# Fitting a nanobody to a DUF1934 protein

A surface rich in leucine, methionine and aromatic rings poses a problem of shape: a binder must cover irregular nonpolar patches without stranding the polar groups among them. This site, built from strands and loops, belongs to a DUF1934 domain-containing protein from an unclassified Bacillota bacterium. All structures and binding effects described here are computed, not measured.

Target: MEFVTDGRLYFRNGAAYVVYEESGVSGMPSGKTVLKVKDDTVRMRRAGGEVNAELYFERGKRFSSTYDTPYGSMGVEVLTNLVENGLDTETGSGKISINYDVSLEGLAEGKNQLTIDIL

Starting nanobody: QVQLQESGGGLVQAGGSLRLSCAASGRTDSIKAMAWFRQTPGKEREFVAAINLRSGKTLYADSVKGRLTISRGNAKNTVSLQMNVLKPDDTAVYYCAALTLNIFFGWDYWGQGTQVTVSS

Predicted starting complex, target first:
């Protein structure tokens, strides 16, 4: 699954913040997403939309969260295998890649990769 | 690119039984689990039961334990909901849903629903 959208990039206190909004027309749920990228960690917060969530990615770390969805709460757990922060702070461009294991509701499990290309 | 089709709904008297079925078609390799939800007019959609298609692990809402049973069907990517000792409160539109491991959506795909009506 691939999405392309316009966003804003800010640098503050040793971290990069990627901020974008979705109206729902792109196939993503509506809402605002803030990605905080510091060293080889990523915190994602999604709010103000249909699916609201927070996830944290750091190599070797497990993070558990509860998603708020229109159909009730959903338990999410991620175990981060690798985070590669390829963001060039001078150009404001690059690729961030996250490899992780995911479990939804303790019911379904698998391996995922999330790639964020900033142009 | 997944379509879900429910079947087996209808009118049944209280205390009776009914079996719902849902079949997935299209690009189904990514489906990990399937579920049943139900909705009465004016209320939010309510989780009923889910099953992992590979392992057979199940989840049930507390309100339906012991009366409703989800199982994998005979055909690939098919699930059923056996509904026993039905009560008028079980009257609802029953929706099939499918779960892939997309962390942005939760339950990704939905059927159009099948009506279950339980009369006294």
């Amino acid at each position: 699954m691939e999405f392309v959208t316009d966003g804003r990039l800010y640098f503050r206190n040793g971290a990069a913040y990627v901020v974008y909004e979705e109206s729902g027309v792109s196939g993503m749920p509506s809402g605002k997403t803030v990605l905080k990228v510091k060293d080889d960690t990523v915190r994602m917060r999604r709010a103000g939309g249909e699916v609201n969530a927070e996830l944290y990615f750091e190599r070797g770390k497990r993070f558990s969260s509860t998603y708020d969805t229109p159909y009730g709460s959903m338990g999410v757990e991620v175990l981060t295998n690798l985070v590669e922060n390829g963001l060039d702070t001078e150009t404001g461009s690059g690729k961030i890649s996250i490899n992780y294991d995911v479990s939804l509701e303790g019911l379904a499990e698998g391996k995922n990769q999330l790639t964020i290309d900033i142009l | 690119q997944v379509q879900l089709q429910e079947s087996g709904g209808g009118l049944v008297q209280a205390g009776g039984s009914l079996r719902l079925s849902c079949a997935a078609s299209g690009r189904t390799d990514s489906i990990k689990a399937m579920a049943w939800f139900r909705q009465t007019p004016g209320k939010e959609r309510e989780f009923v039961a889910a099953i992992n298609l590979r392992s057979g692990k199940t989840l049930y809402a507390d309100s339906v334990k012991g009366r409703l049973t989800i199982s994998r069907g005979n055909a690939k990517n098919t699930v059923s909901l056996q509904m026993n000792v039905l009560k008028p409160d079980d009257t609802a539109v029953y929706y099939c849903a499918a779960l892939t491991l997309n962390i942005f959506f939760g339950w990704d795909y939905w059927g159009q629903g099948t009506q279950v009506t339980v009369s006294s």

Numbering runs sequentially along each chain, without an antibody scheme. Each mutant is built on, and compared with, the best design so far, called the incumbent.

## 1. Gly106→Pro

The binder's Gly106, in CDR3, only grazes target Met74. The proline mutant is predicted to be a stronger binder and becomes the incumbent. Its ring packs against target Tyr67 and Met74, probably filling empty space while stiffening the loop.

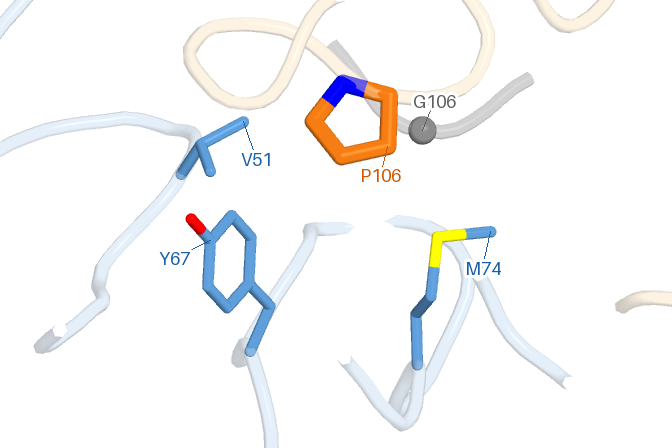
Gly106→Pro beside target Val51, Tyr67 and Met74, with the old side chain gray, the new one orange and target residues blue. Throughout, dashed lines are the polar contacts of just the one model drawn; the description keeps to bonds found in a majority of the models.

## 2. Leu99→Phe and Ile103→Thr

In CDR3, Leu99 touches target Leu104 and Ala108, while Ile103 packs on target Leu55 and Tyr100 and makes a backbone hydrogen bond to Tyr67. The mutant's computed binding is far worse. Phe99 meets target Met74 and Leu104; Thr103 loses the packing, and its backbone bonds to target Tyr100 instead. Lost nonpolar burial is plausible, but neither mutation is isolated.

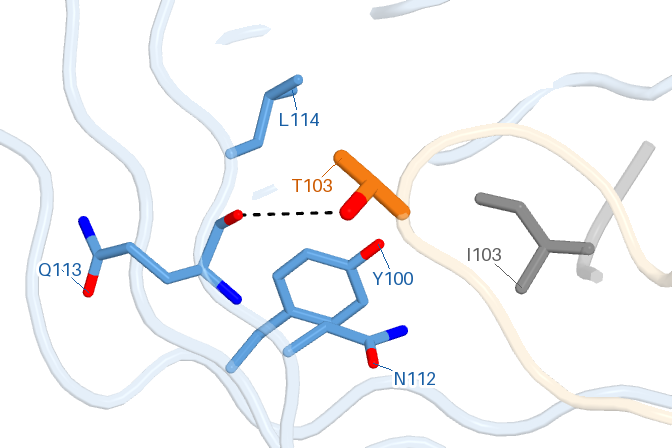
Ile103→Thr near target Tyr100 and Leu114, with the old binder laid onto the new pose.

## 3. Ala33→Met

The binder's Ala33, in CDR1, rests on target Leu107. If tested, the methionine mutant is expected to fall far behind the incumbent. Met33 adds target Ala108, but binder Lys32 and Ala50 lose their contacts with that stretch, suggesting crowding.

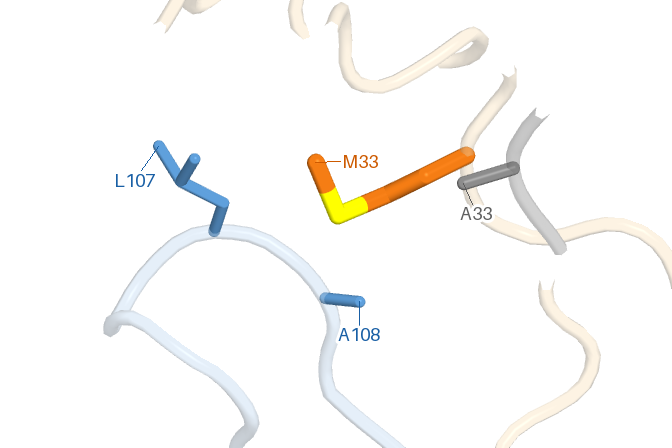
Ala33→Met beside target Leu107 and Ala108.

## 4. Leu101→Val

In CDR3, Leu101 packs on target Val102, Ala108, Glu109 and Gly110, and its backbone hydrogen-bonds to Asn112. With valine, the modelled grip is looser. Val101 keeps that bond and most of the packing, but binder Lys57 and Trp107 lose contacts with target Gly106 and Leu107, respectively. The shorter side chain may seat the binder less well.

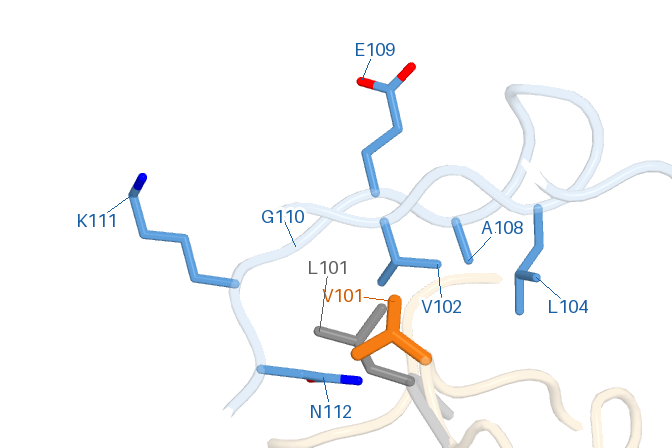
Leu101→Val among target Val102, Ala108, Glu109 and Asn112.

## 5. Leu101→Asn

Asparagine now replaces the same leucine, which lies along the target strands. This mutant is predicted to be a weaker binder than the incumbent. Asn101 holds no steady contact. Although near leucine in size, its amide probably prefers water to this patch.

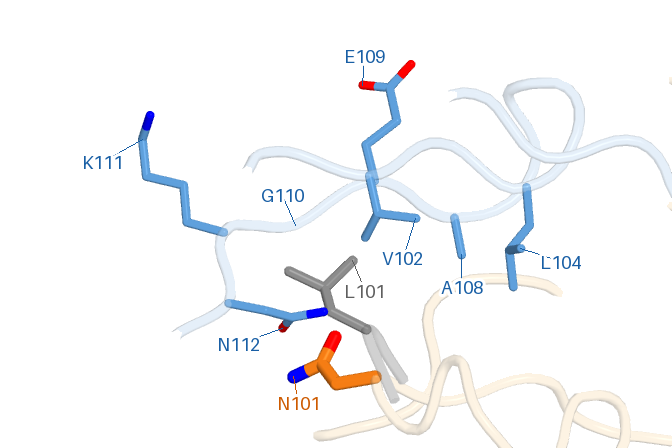
Leu101→Asn near target Val102, Ala108 and Asn112.

## 6. Phe104→Val and Pro106→Leu

The binder's Phe104, in CDR3, packs on target Met44 and Leu114, and its Pro106 on target Tyr67 and Met74. Computed binding is worse than the incumbent's. Leu106 keeps proline's partners and adds target Leu104, whereas Val104 merely brushes target Arg46. The vacated aromatic site is the likelier cause, though lost loop rigidity may contribute.

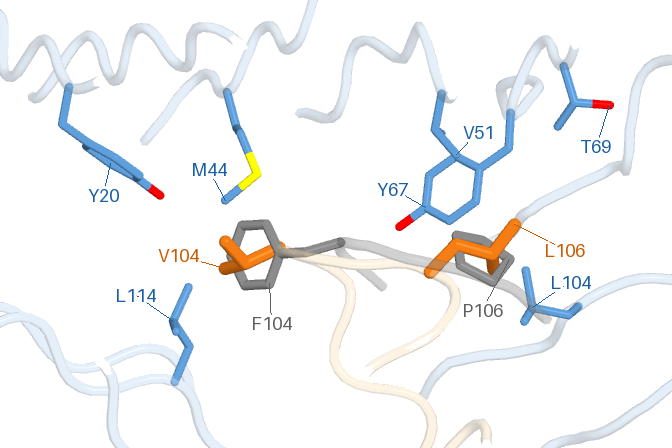
Pro106→Leu and Phe104→Val, with target Met44, Tyr67 and Leu114.

## 7. Phe104→Tyr

This mutation adds a hydroxyl to the binder ring that touches target Met44 and Leu114. The mutant should come out ahead, by prediction, and becomes the incumbent. Tyr104 hydrogen-bonds to target Tyr20 and extends its packing to that residue, Phe3, Met28 and Arg46. Satisfying a polar group within a largely nonpolar pocket probably anchors the ring.

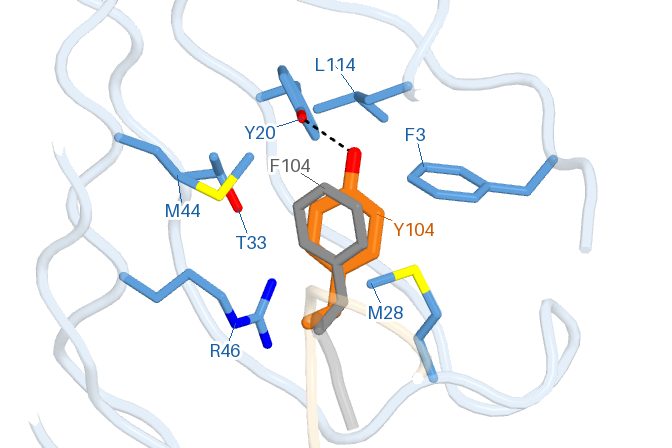
Phe104→Tyr among target Phe3, Tyr20, Met44 and Arg46.

## 8. Leu101→Val

Valine is tried in the new incumbent, where Leu101 packs on target Val102, Leu104, Ala108 and Glu109. The predicted grip is much looser. Val101 keeps the backbone bond to target Asn112 but loses Glu109, and binder Tyr104 loses target Phe3. Leucine's reach seems to matter, though these modest changes hardly explain so large a drop.

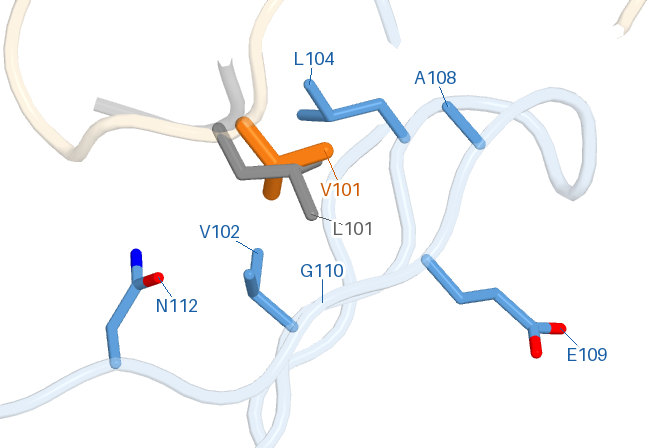
Leu101→Val beside target Val102, Leu104 and Glu109.

## 9. Leu101→Arg and Pro106→Ile

The binder's Leu101 lies against the target strands, and its Pro106 touches target Tyr67, Thr69 and Met74. The mutant is modelled as a far weaker binder. The pose shifts: Arg101 only skims target Met1 and Gly27, and Ile106 moves to target Pro29 and Val51. A long, charged side chain may not fit leucine's place, but either mutation could drive the shift.

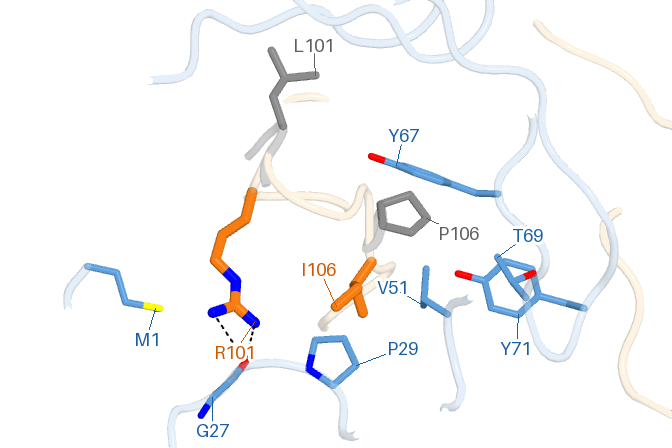
Pro106→Ile and Leu101→Arg, with target Met1, Gly27, Pro29 and Val51.

## 10. Asn52→Tyr and Tyr104→Met

In CDR2, Asn52 hydrogen-bonds to the backbone of target Leu107; binder Tyr104 fills the pocket by target Tyr20. Predicted binding is much worse. Tyr52 packs on target Leu107 and Ala108, and Met104 retains only target Met44. Both positions give up hydrogen bonds, so both may contribute.

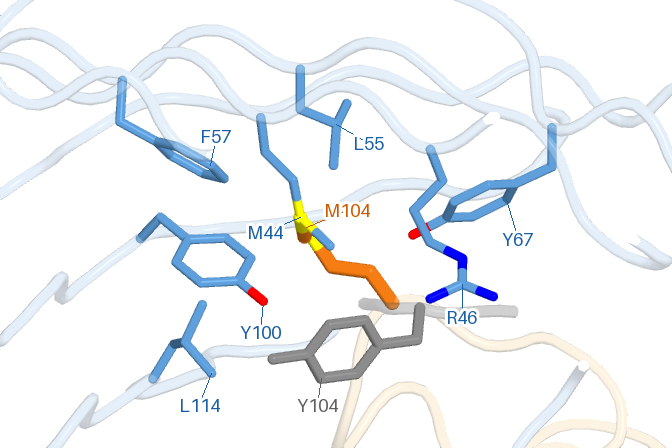
Tyr104→Met near target Met44, Arg46 and Leu114.

## 11. Leu99→Phe and Ile103→Ala

The binder's Leu99 touches target Leu104, and its Ile103 packs on target Leu55, Phe57 and Tyr100. The mutant is expected to finish far behind. No reliable pose emerges, so its contacts are unknown. Alanine would leave much of isoleucine's space empty, but Phe99 could also be responsible, as in mutant 2.

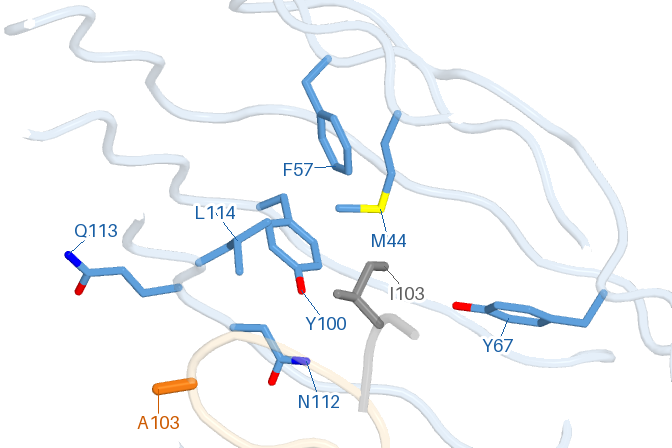
Ile103→Ala near target Phe57, Tyr67 and Tyr100, with the mutant laid onto the earlier design's pose.

## 12. Leu59→Phe and Tyr104→Phe

In CDR2, Leu59 touches target Leu107, while binder Tyr104 bonds to target Tyr20. Together, the mutations greatly loosen the modelled grip. Phe59 still meets target Leu107, but Phe104 retreats to target Met44 and Leu114. Mutant 7 suggests that the missing hydroxyl accounts for at least part of the loss.

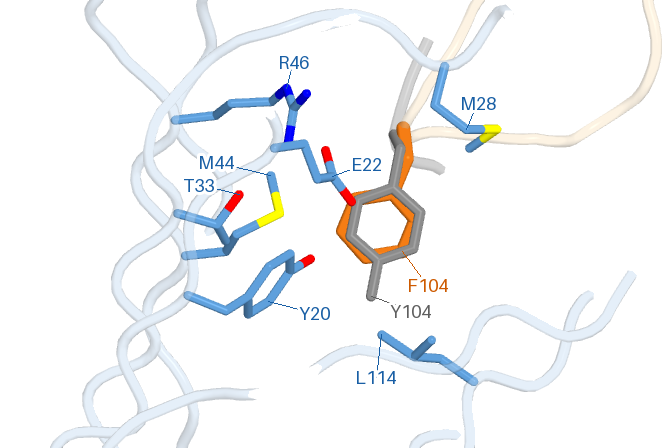
Tyr104→Phe among target Tyr20, Met44 and Leu114.

## 13. Leu99→Ile and Phe105→Ile

The binder's Leu99 touches target Leu104, and its Phe105, also in CDR3, packs on target Met28, Pro29 and Val51. This mutant is predicted to bind more strongly and becomes the incumbent. Ile99 adds target Ala108, while Ile105 keeps target Pro29 and Val51. Branched side chains may fit more neatly or restrain the loop, but the credit cannot be divided.

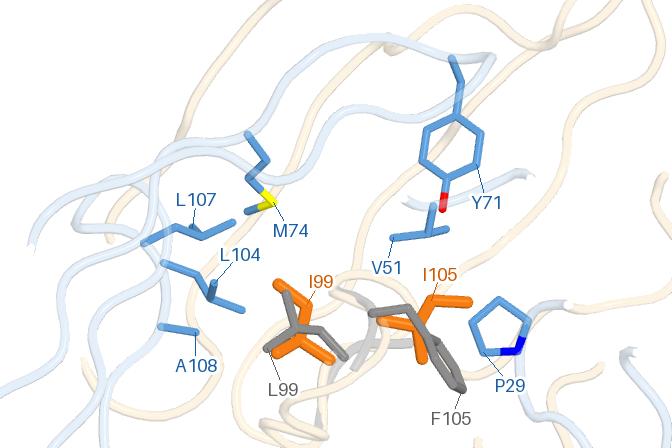
Phe105→Ile and Leu99→Ile, with target Pro29, Val51, Leu104 and Ala108.

## 14. Pro106→Gly

Glycine returns where the binder's proline packs on target Tyr67 and Met74. Computed binding is far worse. The glycine makes no steady contact, and binder Lys57, Leu59 and Ile99 lose contacts too, consistent with proline organizing the wider interface.

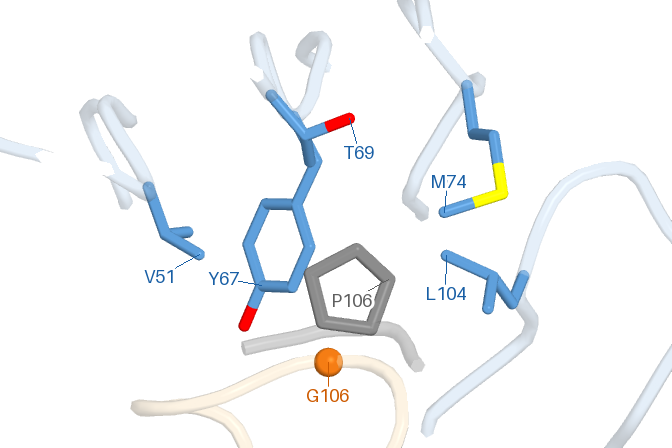
Pro106→Gly near target Tyr67 and Met74.

## 15. Arg54→Ser

The binder's Arg54, in CDR2, has no lasting target contact. The serine mutant is expected to finish about level with the incumbent, which stays. Serine makes no steady contact either, which probably explains the tolerance, although binder Tyr104 loses its packing on target Tyr20.

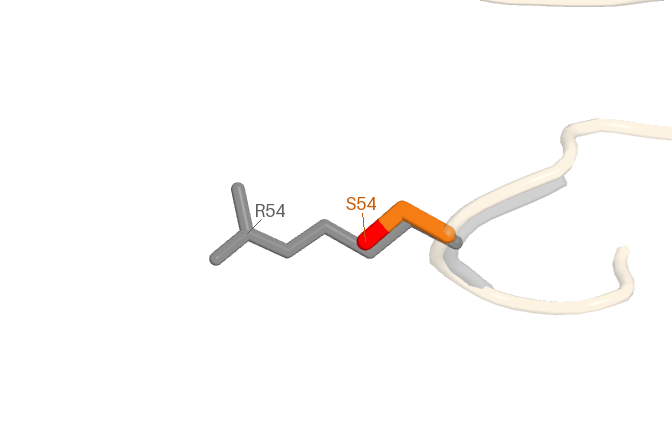
Arg54→Ser, with no target residue close enough to draw.

## 16. Leu59→Val

The binder's Leu59 packs on target Leu107. With valine, the predicted grip is about as tight, and the incumbent is retained. Val59 scarcely reaches that leucine, suggesting that this contact contributes little.

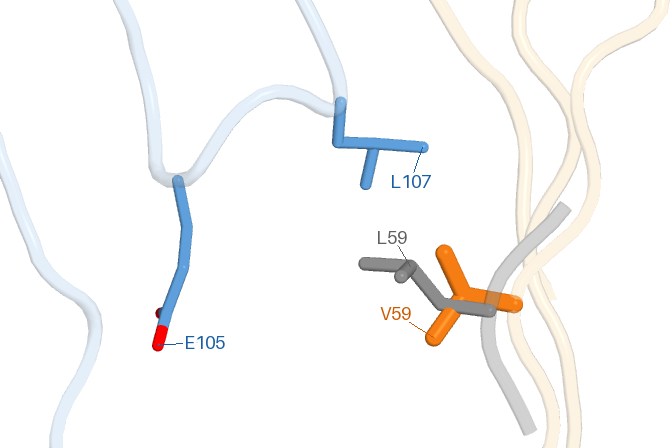
Leu59→Val near target Glu105 and Leu107.

## 17. Tyr104→Met

The binder's Tyr104 bonds to target Tyr20 and packs on Met1, Phe3, Met28, Met44, Arg46 and Leu114. The methionine mutant is predicted to be a much weaker binder. It keeps only target Met28, Met44 and Arg46. A flexible nonpolar chain apparently cannot replace the ring and hydroxyl, and this mutation alone could explain mutant 10.

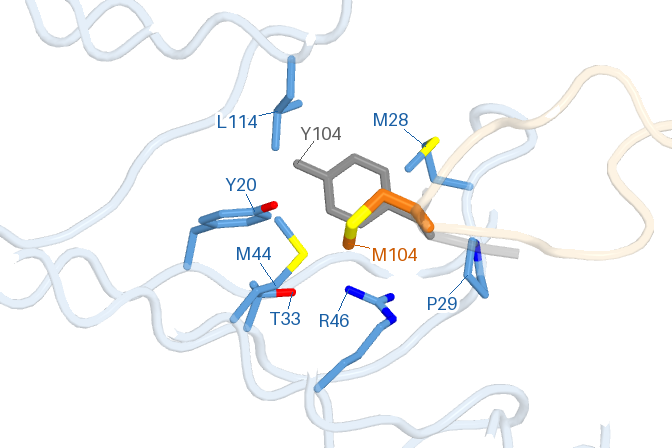
Tyr104→Met among target Tyr20, Met28, Met44 and Arg46.

## 18. Asn102→Tyr and Pro106→Trp

In CDR3, Asn102 touches target Met1, and Pro106 touches target Tyr67 and Met74. Modelled binding is far worse. Tyr102 stays on target Met1, while Trp106 keeps target Met74 but trades Tyr67 for Val51 and Thr69. The added bulk may distort the loop, though neither mutation is tested alone.

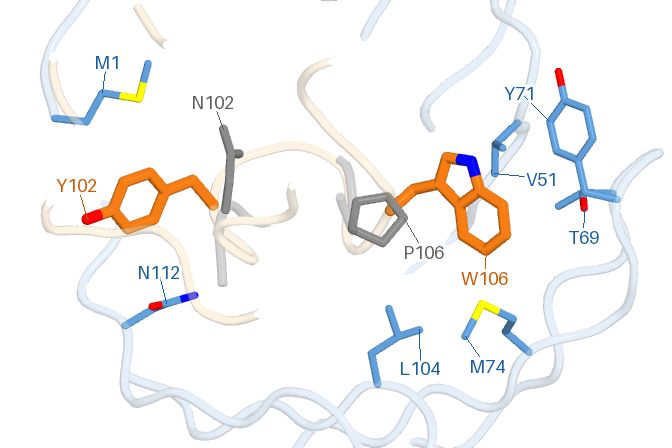
Pro106→Trp and Asn102→Tyr, with target Met1, Val51, Thr69 and Met74.

## 19. Ala33→Val and Leu101→Asp

The binder's Ala33 rests on target Leu107, and its Leu101 packs along the strands, including target Glu109. The mutant is expected to trail the incumbent badly. The pose shifts, with Val33 still on target Leu107 and Asp101 lacking steady contact. Burying a carboxylate near a glutamate is probably costly, and valine may add crowding.

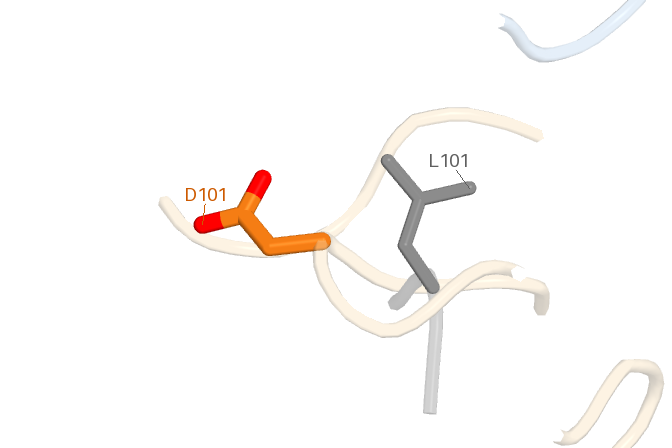
Leu101→Asp, with the old binder laid onto the new pose and no target residue close enough to draw.

## What the target asks of a binder

The best design is mutant 13, carrying Leu99→Ile, Phe104→Tyr, Phe105→Ile and Gly106→Pro. It is predicted to bind far better than the starting nanobody, with a confidently modelled interface.

Final nanobody: QVQLQESGGGLVQAGGSLRLSCAASGRTDSIKAMAWFRQTPGKEREFVAAINLRSGKTLYADSVKGRLTISRGNAKNTVSLQMNVLKPDDTAVYYCAAITLNIYIPWDYWGQGTQVTVSS

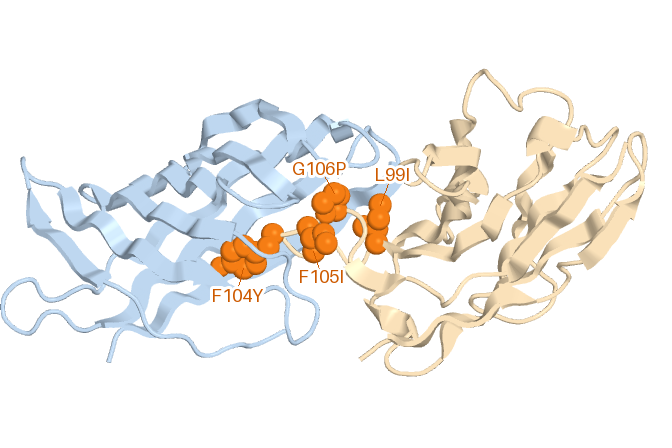
The final complex, with the target pale blue, the binder pale orange and side chains that differ from the start as orange spheres.

The predictions favor an interface carried by CDR3. They call for tyrosine at binder position 104, bonded to target Tyr20; proline at 106, against target Tyr67 and Met74; and leucine at 101, its backbone bonded to target Asn112. Isoleucines at binder positions 99 and 105 are favored as a pair. Binder Ile103 appears worth keeping against target Leu55, Phe57 and Tyr100, though it is never changed alone.

Around this core, binder Ala33 and Trp107 cover target Leu107, Asn52 and Lys57 bond to the nearby target backbone, and framework Phe37 and Trp110 pack on target Tyr71. Binder positions 54 and 59 tolerate the smaller residues tried. The predictions argue against bulk at binder position 33, shorter or polar side chains at 101, glycine at 106, and giving up the ring or hydroxyl at 104.